The target was the tail tube protein from Pseudomonas, or possibly a single domain of it. Its binding site consisted mainly of β-strand residues, together with an adjoining loop, and the binder was a 122-residue nanobody.

Target sequence: MQTTTKEEAFSRAMRVTLGVKANGGSVAVQIKMGDAWVTTDTFWNDGAYQLNIPLATVRFVPAGGAAFEVFA

Starting nanobody: QVQLQESGGGSVQAGGSLKLSCAASGRTLSIYFIGWFRQAPGQDREFVATITLSGNTKYADSVKGRFTISRDNAKNTGYLQMNSLKPEDTAVYYCAAAEDGAGPDDSEYDYWGQGTQVTVSS

In silico complex, binder last:
Amino acid sequence: MQTTTKEEAFSRAMRVTLGVKANGGSVAVQIKMGDAWVTTDTFWNDGAYQLNIPLATVRFVPAGGAAFEVFA
Amino acid sequence: QVQLQESGGGSVQAGGSLKLSCAASGRTLSIYFIGWFRQAPGQDREFVATITLSGNTKYADSVKGRFTISRDNAKNTGYLQMNSLKPEDTAVYYCAAAEDGAGPDDSEYDYWGQGTQVTVSS
Repeated sequence: MQTTTKEEAFSRAMRVTLGVKANGGSVAVQIKMGDAWVTTDTFWNDGAYQLNIPLATVRFVPAGGAAFEVFA
Repeated sequence: QVQLQESGGGSVQAGGSLKLSCAASGRTLSIYFIGWFRQAPGQDREFVATITLSGNTKYADSVKGRFTISRDNAKNTGYLQMNSLKPEDTAVYYCAAAEDGAGPDDSEYDYWGQGTQVTVSS
């Protein structure tokens, strides 16, 4: 499980599974648009979530003690 | 750009239920995070619930298990189902929307409705 921001440049659009252990915090999913990051979703609850990832640079931002794992 | 209008408020006895609606116009609601907040006279505005684009939710501890936030993008409307109402739920309820991710912090919401009064008597 990861507890720090993970940035990944996806080489194609794909579906991934995001596993979340919230621990009272959250995991944000952000896409890079120019020089800015835009939050497209936030997960406050434990679970496994199917995400449709675009051909883009994406980062997963944990906060407040949250942890995550990305499965392709 | 998006205009929000709340409805469904009113007076109800303790233990009762109400369903609030948040109708959007000008833009489709499907591109916004939706939040519900409330404010009683003389109190600060308080977070109630939020729902993301994909349907992930967060609730204030004071309403968890009693209130349910939802959205119907086809009707361009958000909802707050309020069950097991208590006198302390009495407040003006506000719907809010955000384009760039939002949670319990009211400063993250860009667009606000005018509010609908909920009064719960014992």

Residues were numbered sequentially along each chain, not by an antibody scheme. At the start, the nanobody's CDR2 lay along target residues D41 to N45, CDR1 met T40 and D41, and CDR3 reached V38 and T39. Each trial mutated the best design so far, called the template, and was compared with it. All structures and binding outcomes were computational estimates, and none was measured.

In trial 1, the binder bearing F33Y/N56Q was predicted to bind better than the starting template. In CDR1, F33 had rested against target T40 and D41. Y33 lay against D41 and T42 and formed hydrogen bonds to their backbone and to the T42 side chain, which phenylalanine, lacking a hydroxyl, could not do. In CDR2, Q56 gave up the hydrogen bonds of N56 to target D41 and T42, but kept contact with F43 and reached Y49. The contributions of the mutations could not be separated, and both were carried forward.

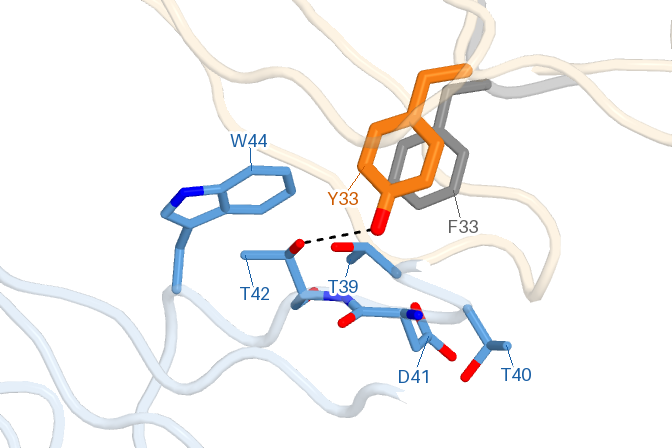
F33Y is shown with the old side chain in gray, the new one in orange and target T39, T40, D41, T42 and W44 in blue. Each close-up shows one of several predicted models, with close polar atoms joined by dashes; only those that persist from model to model count as bonds in the text.

For the S54D variant in trial 2, predicted binding deteriorated sharply. S54 in CDR2 had formed a hydrogen bond to target D41, and the variant could not be placed reliably on the target. Replacing a hydroxyl donor with a carboxylate probably set like charges side by side. The template kept S54.

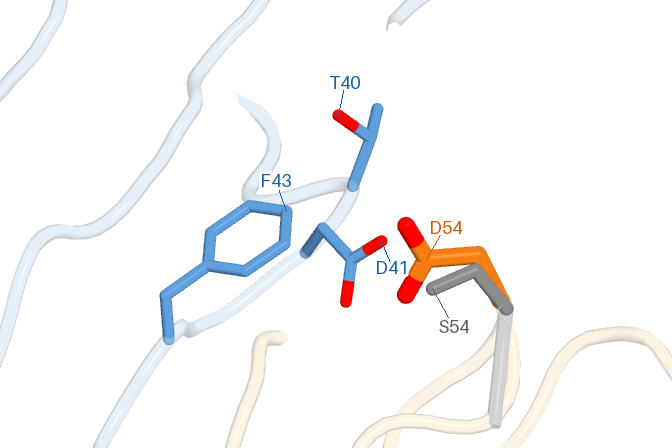
S54D is overlaid on the template's pose beside target T40, D41 and F43.

Once T57N was made in trial 3, the binder was expected to grip the target more tightly than the template did. This CDR2 residue bonded to target N45 through its own backbone both before and after the change, while binder Y33 lost its hydrogen bond to the target D41 backbone. These contacts did not explain the gain. The variant became the template.

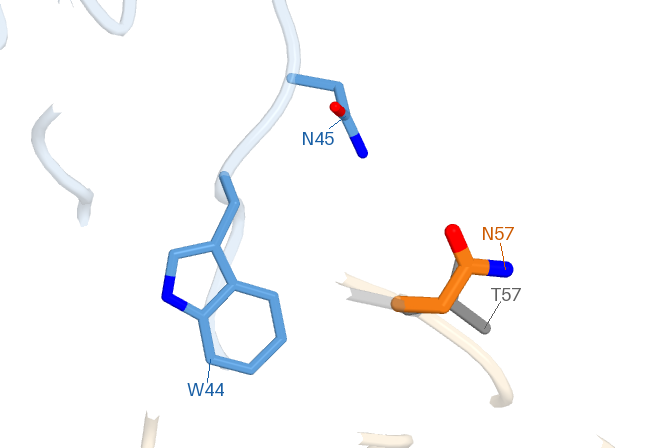
T57N is shown with target W44 and N45.

When Y33F/K58R was introduced in trial 4, the modelled interaction weakened greatly. F33 returned to contact with target T40 and D41, without the hydrogen bonds to T42 or the contact with W44 that Y33 had made. In CDR2, R58 lay against target W44 as K58 had. The missing hydroxyl was the likelier cause, although an effect of the arginine could not be excluded. Neither mutation was kept.

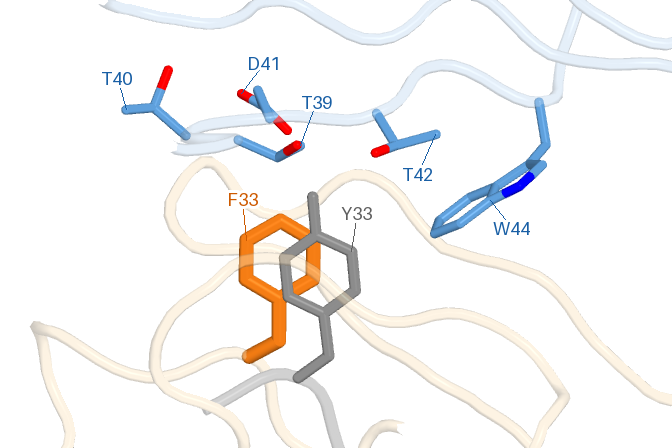
Y33F is shown with target T39 to T42 and W44.

In trial 5, the computed effect of N57F on binding was strongly favorable. The backbone hydrogen bond from position 57 to target N45 persisted, and the ring made no evident target contact of its own. Elsewhere, binder Y32 gained contact with target T40, binder Q56 met target T42, and binder Y33 recovered its bond to the target D41 backbone. The phenylalanine may therefore have acted indirectly, by adjusting how CDR1 and CDR2 sat on the strand. F57 joined Y33 and Q56 in the template.

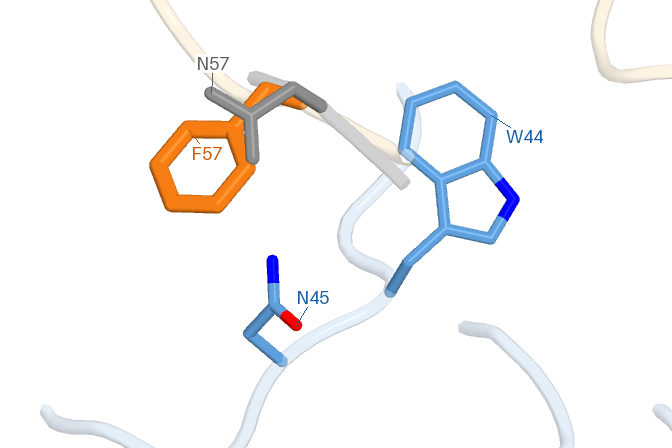
N57F is shown with target W44 and N45.

Taking on T50W/K58V in trial 6 brought a large predicted loss of binding. T50 and K58 of CDR2 had both contacted target W44, and no dependable binding mode was found for the variant. Tryptophan may have crowded the target's indole ring, or the short valine may have failed to reach it as the long lysine chain did. The template was unchanged.

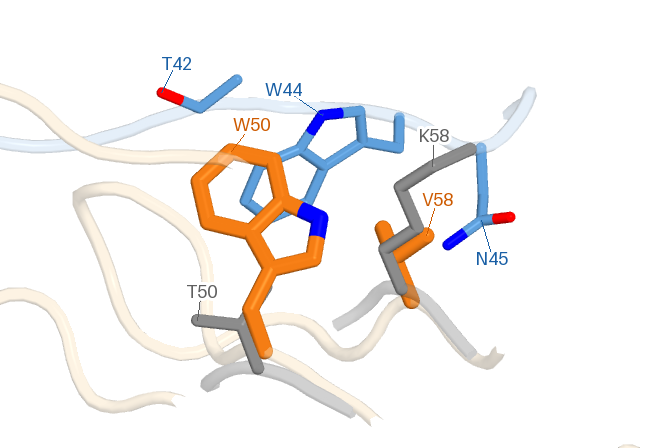
T50W/K58V is overlaid on the template's pose beside target T42, W44 and N45.

The binder bearing Y33L, in trial 7, was predicted to bind far worse than the template. Y33 had contacted target T40, D41, T42 and W44 and hydrogen-bonded to the strand, whereas L33 only grazed W44. Neighboring binder Y32 picked up contacts with target T39, D41 and T42, but CDR3 lost the contact of D100 with target V38 and the bond of G101 to target T39. This single substitution suggested that an aliphatic side chain could not stand in for the ring and hydroxyl, and Y33 was retained.

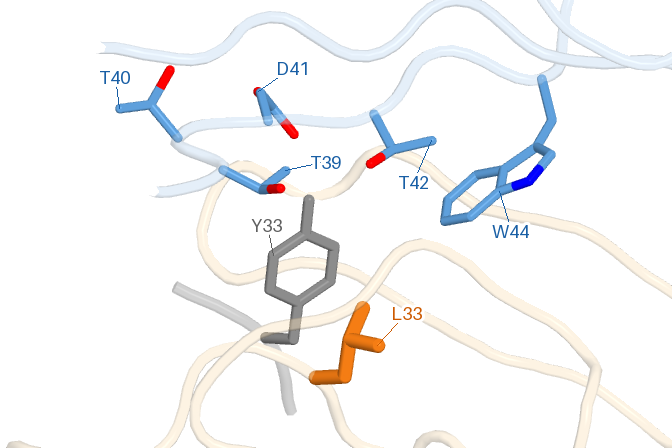
Y33L is shown with target T39 to T42 and W44.

For the G101Y variant in trial 8, computed binding deteriorated markedly. G101 in CDR3 had formed a backbone-to-backbone hydrogen bond with target T39, and Y101 instead leaned against T39 and T42. Binder Y32 also lost target T40, and binder Y33 lost its hold on target D41. Glycine, having no side chain, probably allowed a close approach of the main chains that the bulky ring prevented. The mutation was discarded.

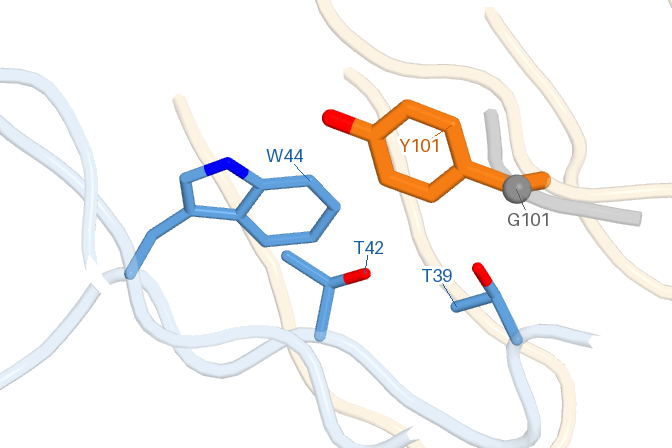
G101Y is shown with target T39, T42 and W44.

Once D100S was made in trial 9, the binder was expected to hold the target much more loosely. D100 in CDR3 had lain against target V38 and bonded to the T39 backbone, whereas S100 made only glancing contact with T39. The bond from binder G101 to T39 also disappeared, as did the contacts of binder Y32 and Y33 with target T40 and W44, respectively. Binder T52 gained contact with target T42. Serine was perhaps too short to anchor CDR3, and D100 stayed.

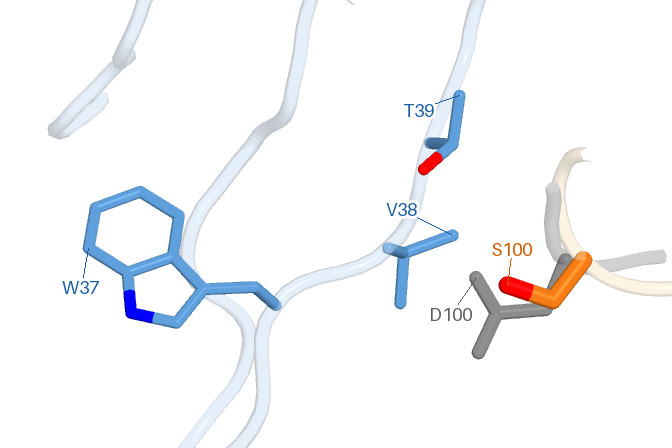
D100S is shown with target W37, V38 and T39.

With F57H introduced in trial 10, the modelled interaction weakened substantially. H57 kept the backbone bond to target N45, as every residue at this position had, so that bond could not account for the difference. Binder Y32, Q56 and D100 lost contact with target T40, T42 and V38, respectively, although binder T52 gained T42. The smaller, more polar ring apparently did not support the seating seen with phenylalanine, which was retained.

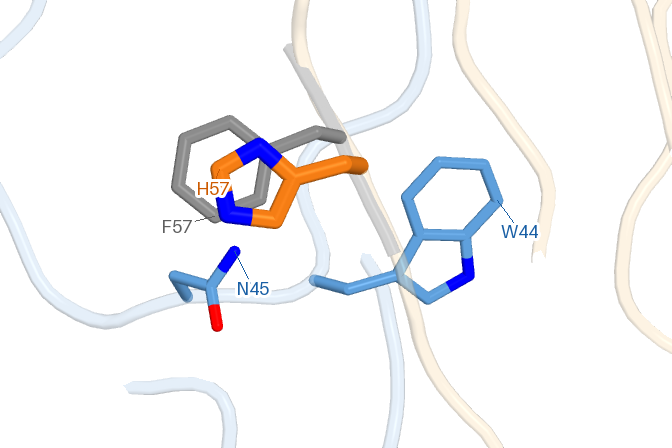
F57H is shown with target W44 and N45.

In trial 11, the predicted effect of Q56V was severely detrimental. Q56 in CDR2 had spanned target T42, F43 and Y49, and the variant's position on the target was uncertain. A short, β-branched side chain probably could not cover that surface. The template kept Q56.

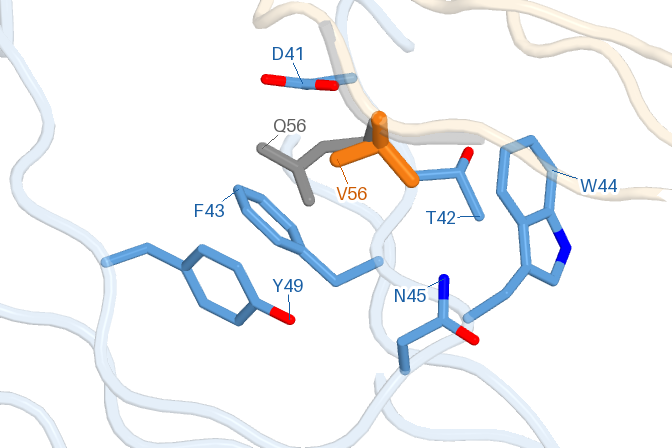
Q56V is overlaid on the template's pose beside target D41 to N45 and Y49.

Adopting T52N in trial 12 resulted in a large loss of computed binding. T52 in CDR2 had hydrogen-bonded to target D41 and touched W44, roles suited to a side chain with both a hydroxyl and a methyl group. The variant gave no trustworthy complex, so it could only be inferred that the longer amide fitted this space poorly. T52 was kept.

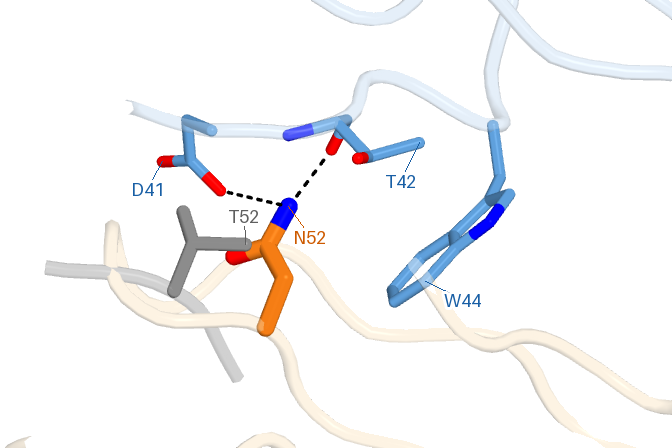
T52N is shown with target D41, T42 and W44.

The binder bearing Q56T, in trial 13, was predicted to adhere far less well than the template. T56 still touched target F43 but lost T42 and Y49, and the nanobody moved on the target. Threonine resembles valine in shape but is polar, so the similar outcomes pointed to short reach or β-branching more than to polarity. The mutation was not carried forward.

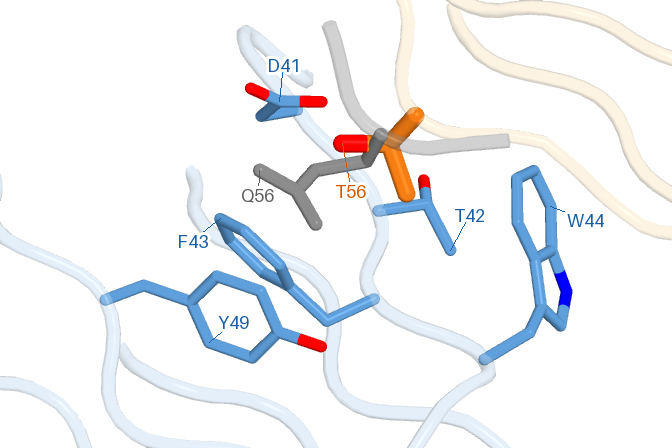
Q56T is shown with target D41 to W44 and Y49.

For the D100G/G101A variant in trial 14, predicted binding fell steeply. G100 made no lasting contact in place of those D100 had made with target V38 and T39, and A101 touched T39 without the former backbone bond. Binder Y32 again lost target T40, and binder Y33 lost target D41, suggesting that CDR1 depended on the placement of CDR3. Either mutation could have been responsible, and both were dropped.

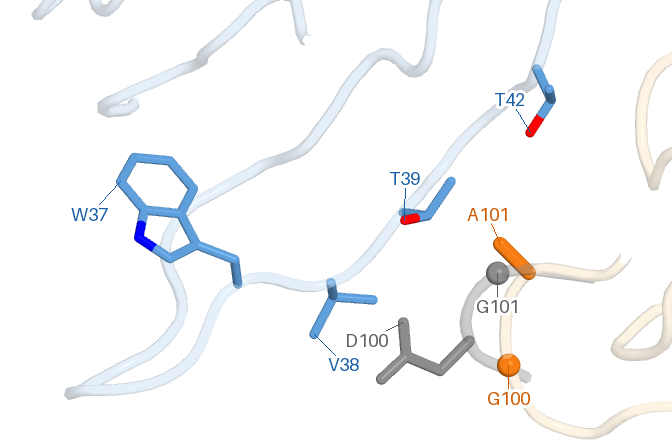
D100G/G101A is shown with target W37, V38, T39 and T42.

Once K58F/G101R was made in trial 15, the expected grip on the target was far looser. In the template, K58 had flanked target W44 and G101 had paired with the target T39 backbone, but the variant had no well-defined placement. A large residue at position 101 had already been unfavorable by itself, while the role of F58 remained unresolved. The template stood.

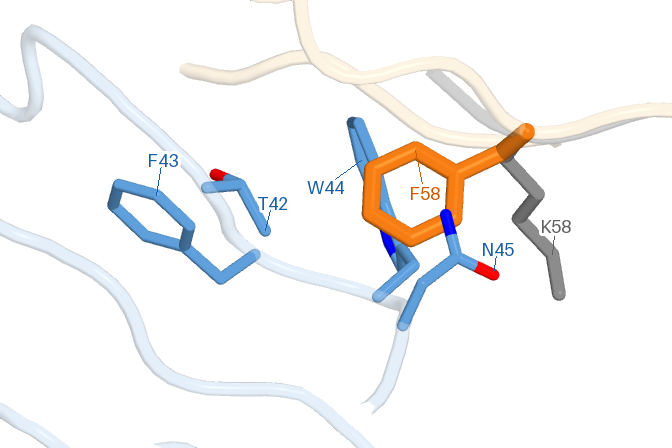
K58F is overlaid on the template's pose beside target T42 to N45.

When Q56F/D100N was introduced in trial 16, the modelled interaction became far weaker. Q56 had covered target T42, F43 and Y49, and D100 had engaged target V38 and T39. No reliable arrangement emerged for the variant, so the effect of a rigid ring in CDR2 could not be distinguished from that of a lost charge in CDR3. Neither mutation was retained.

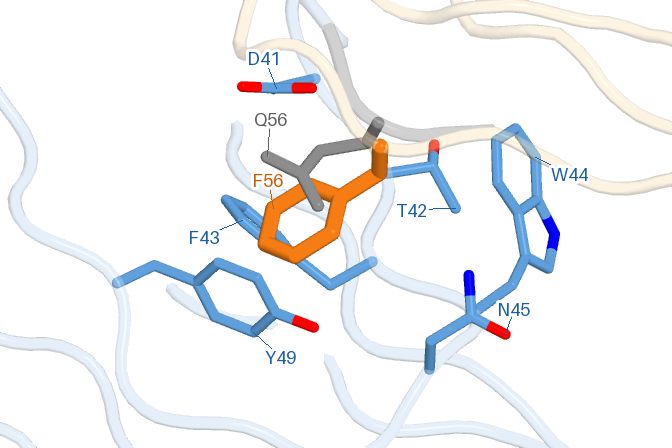
Q56F is overlaid on the template's pose beside target D41 to N45 and Y49.

The best design overall came from trial 5 and carried F33Y/N56Q/T57F relative to the start. It was predicted to bind far better than the starting nanobody, and its interface was modelled with confidence.

Final nanobody: QVQLQESGGGSVQAGGSLKLSCAASGRTLSIYYIGWFRQAPGQDREFVATITLSGQFKYADSVKGRFTISRDNAKNTGYLQMNSLKPEDTAVYYCAAAEDGAGPDDSEYDYWGQGTQVTVSS

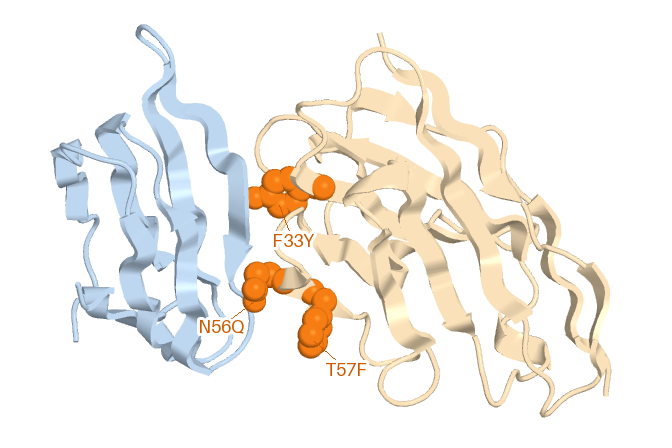
The whole final complex is shown with the target in pale blue, the binder in pale orange and the side chains that differ from the start as orange spheres.

Taken together, the predictions favored a binder that followed the target from V38 to N45 and hydrogen-bonded to its exposed backbone. In CDR1, they favored tyrosine at position 33, with a ring to cover the strand and a hydroxyl to bond with target D41 and T42. In CDR2, they favored the small hydroxyl residues T52 and S54 facing target D41, a long, flexible glutamine at 56 across target F43 and Y49, and phenylalanine at 57, whose benefit appeared indirect. Binder T50 and K58 flanked target W44, although they were changed only in paired mutations and their individual importance was uncertain. In CDR3, aspartate at 100 and glycine at 101 were preferred against target V38 and T39. The changes to avoid, by these predictions, were a negative charge at 54 beside target D41, leucine at 33, asparagine at 52, short β-branched residues at 56, histidine in place of phenylalanine at 57, a shortened side chain at 100 and added bulk at 101.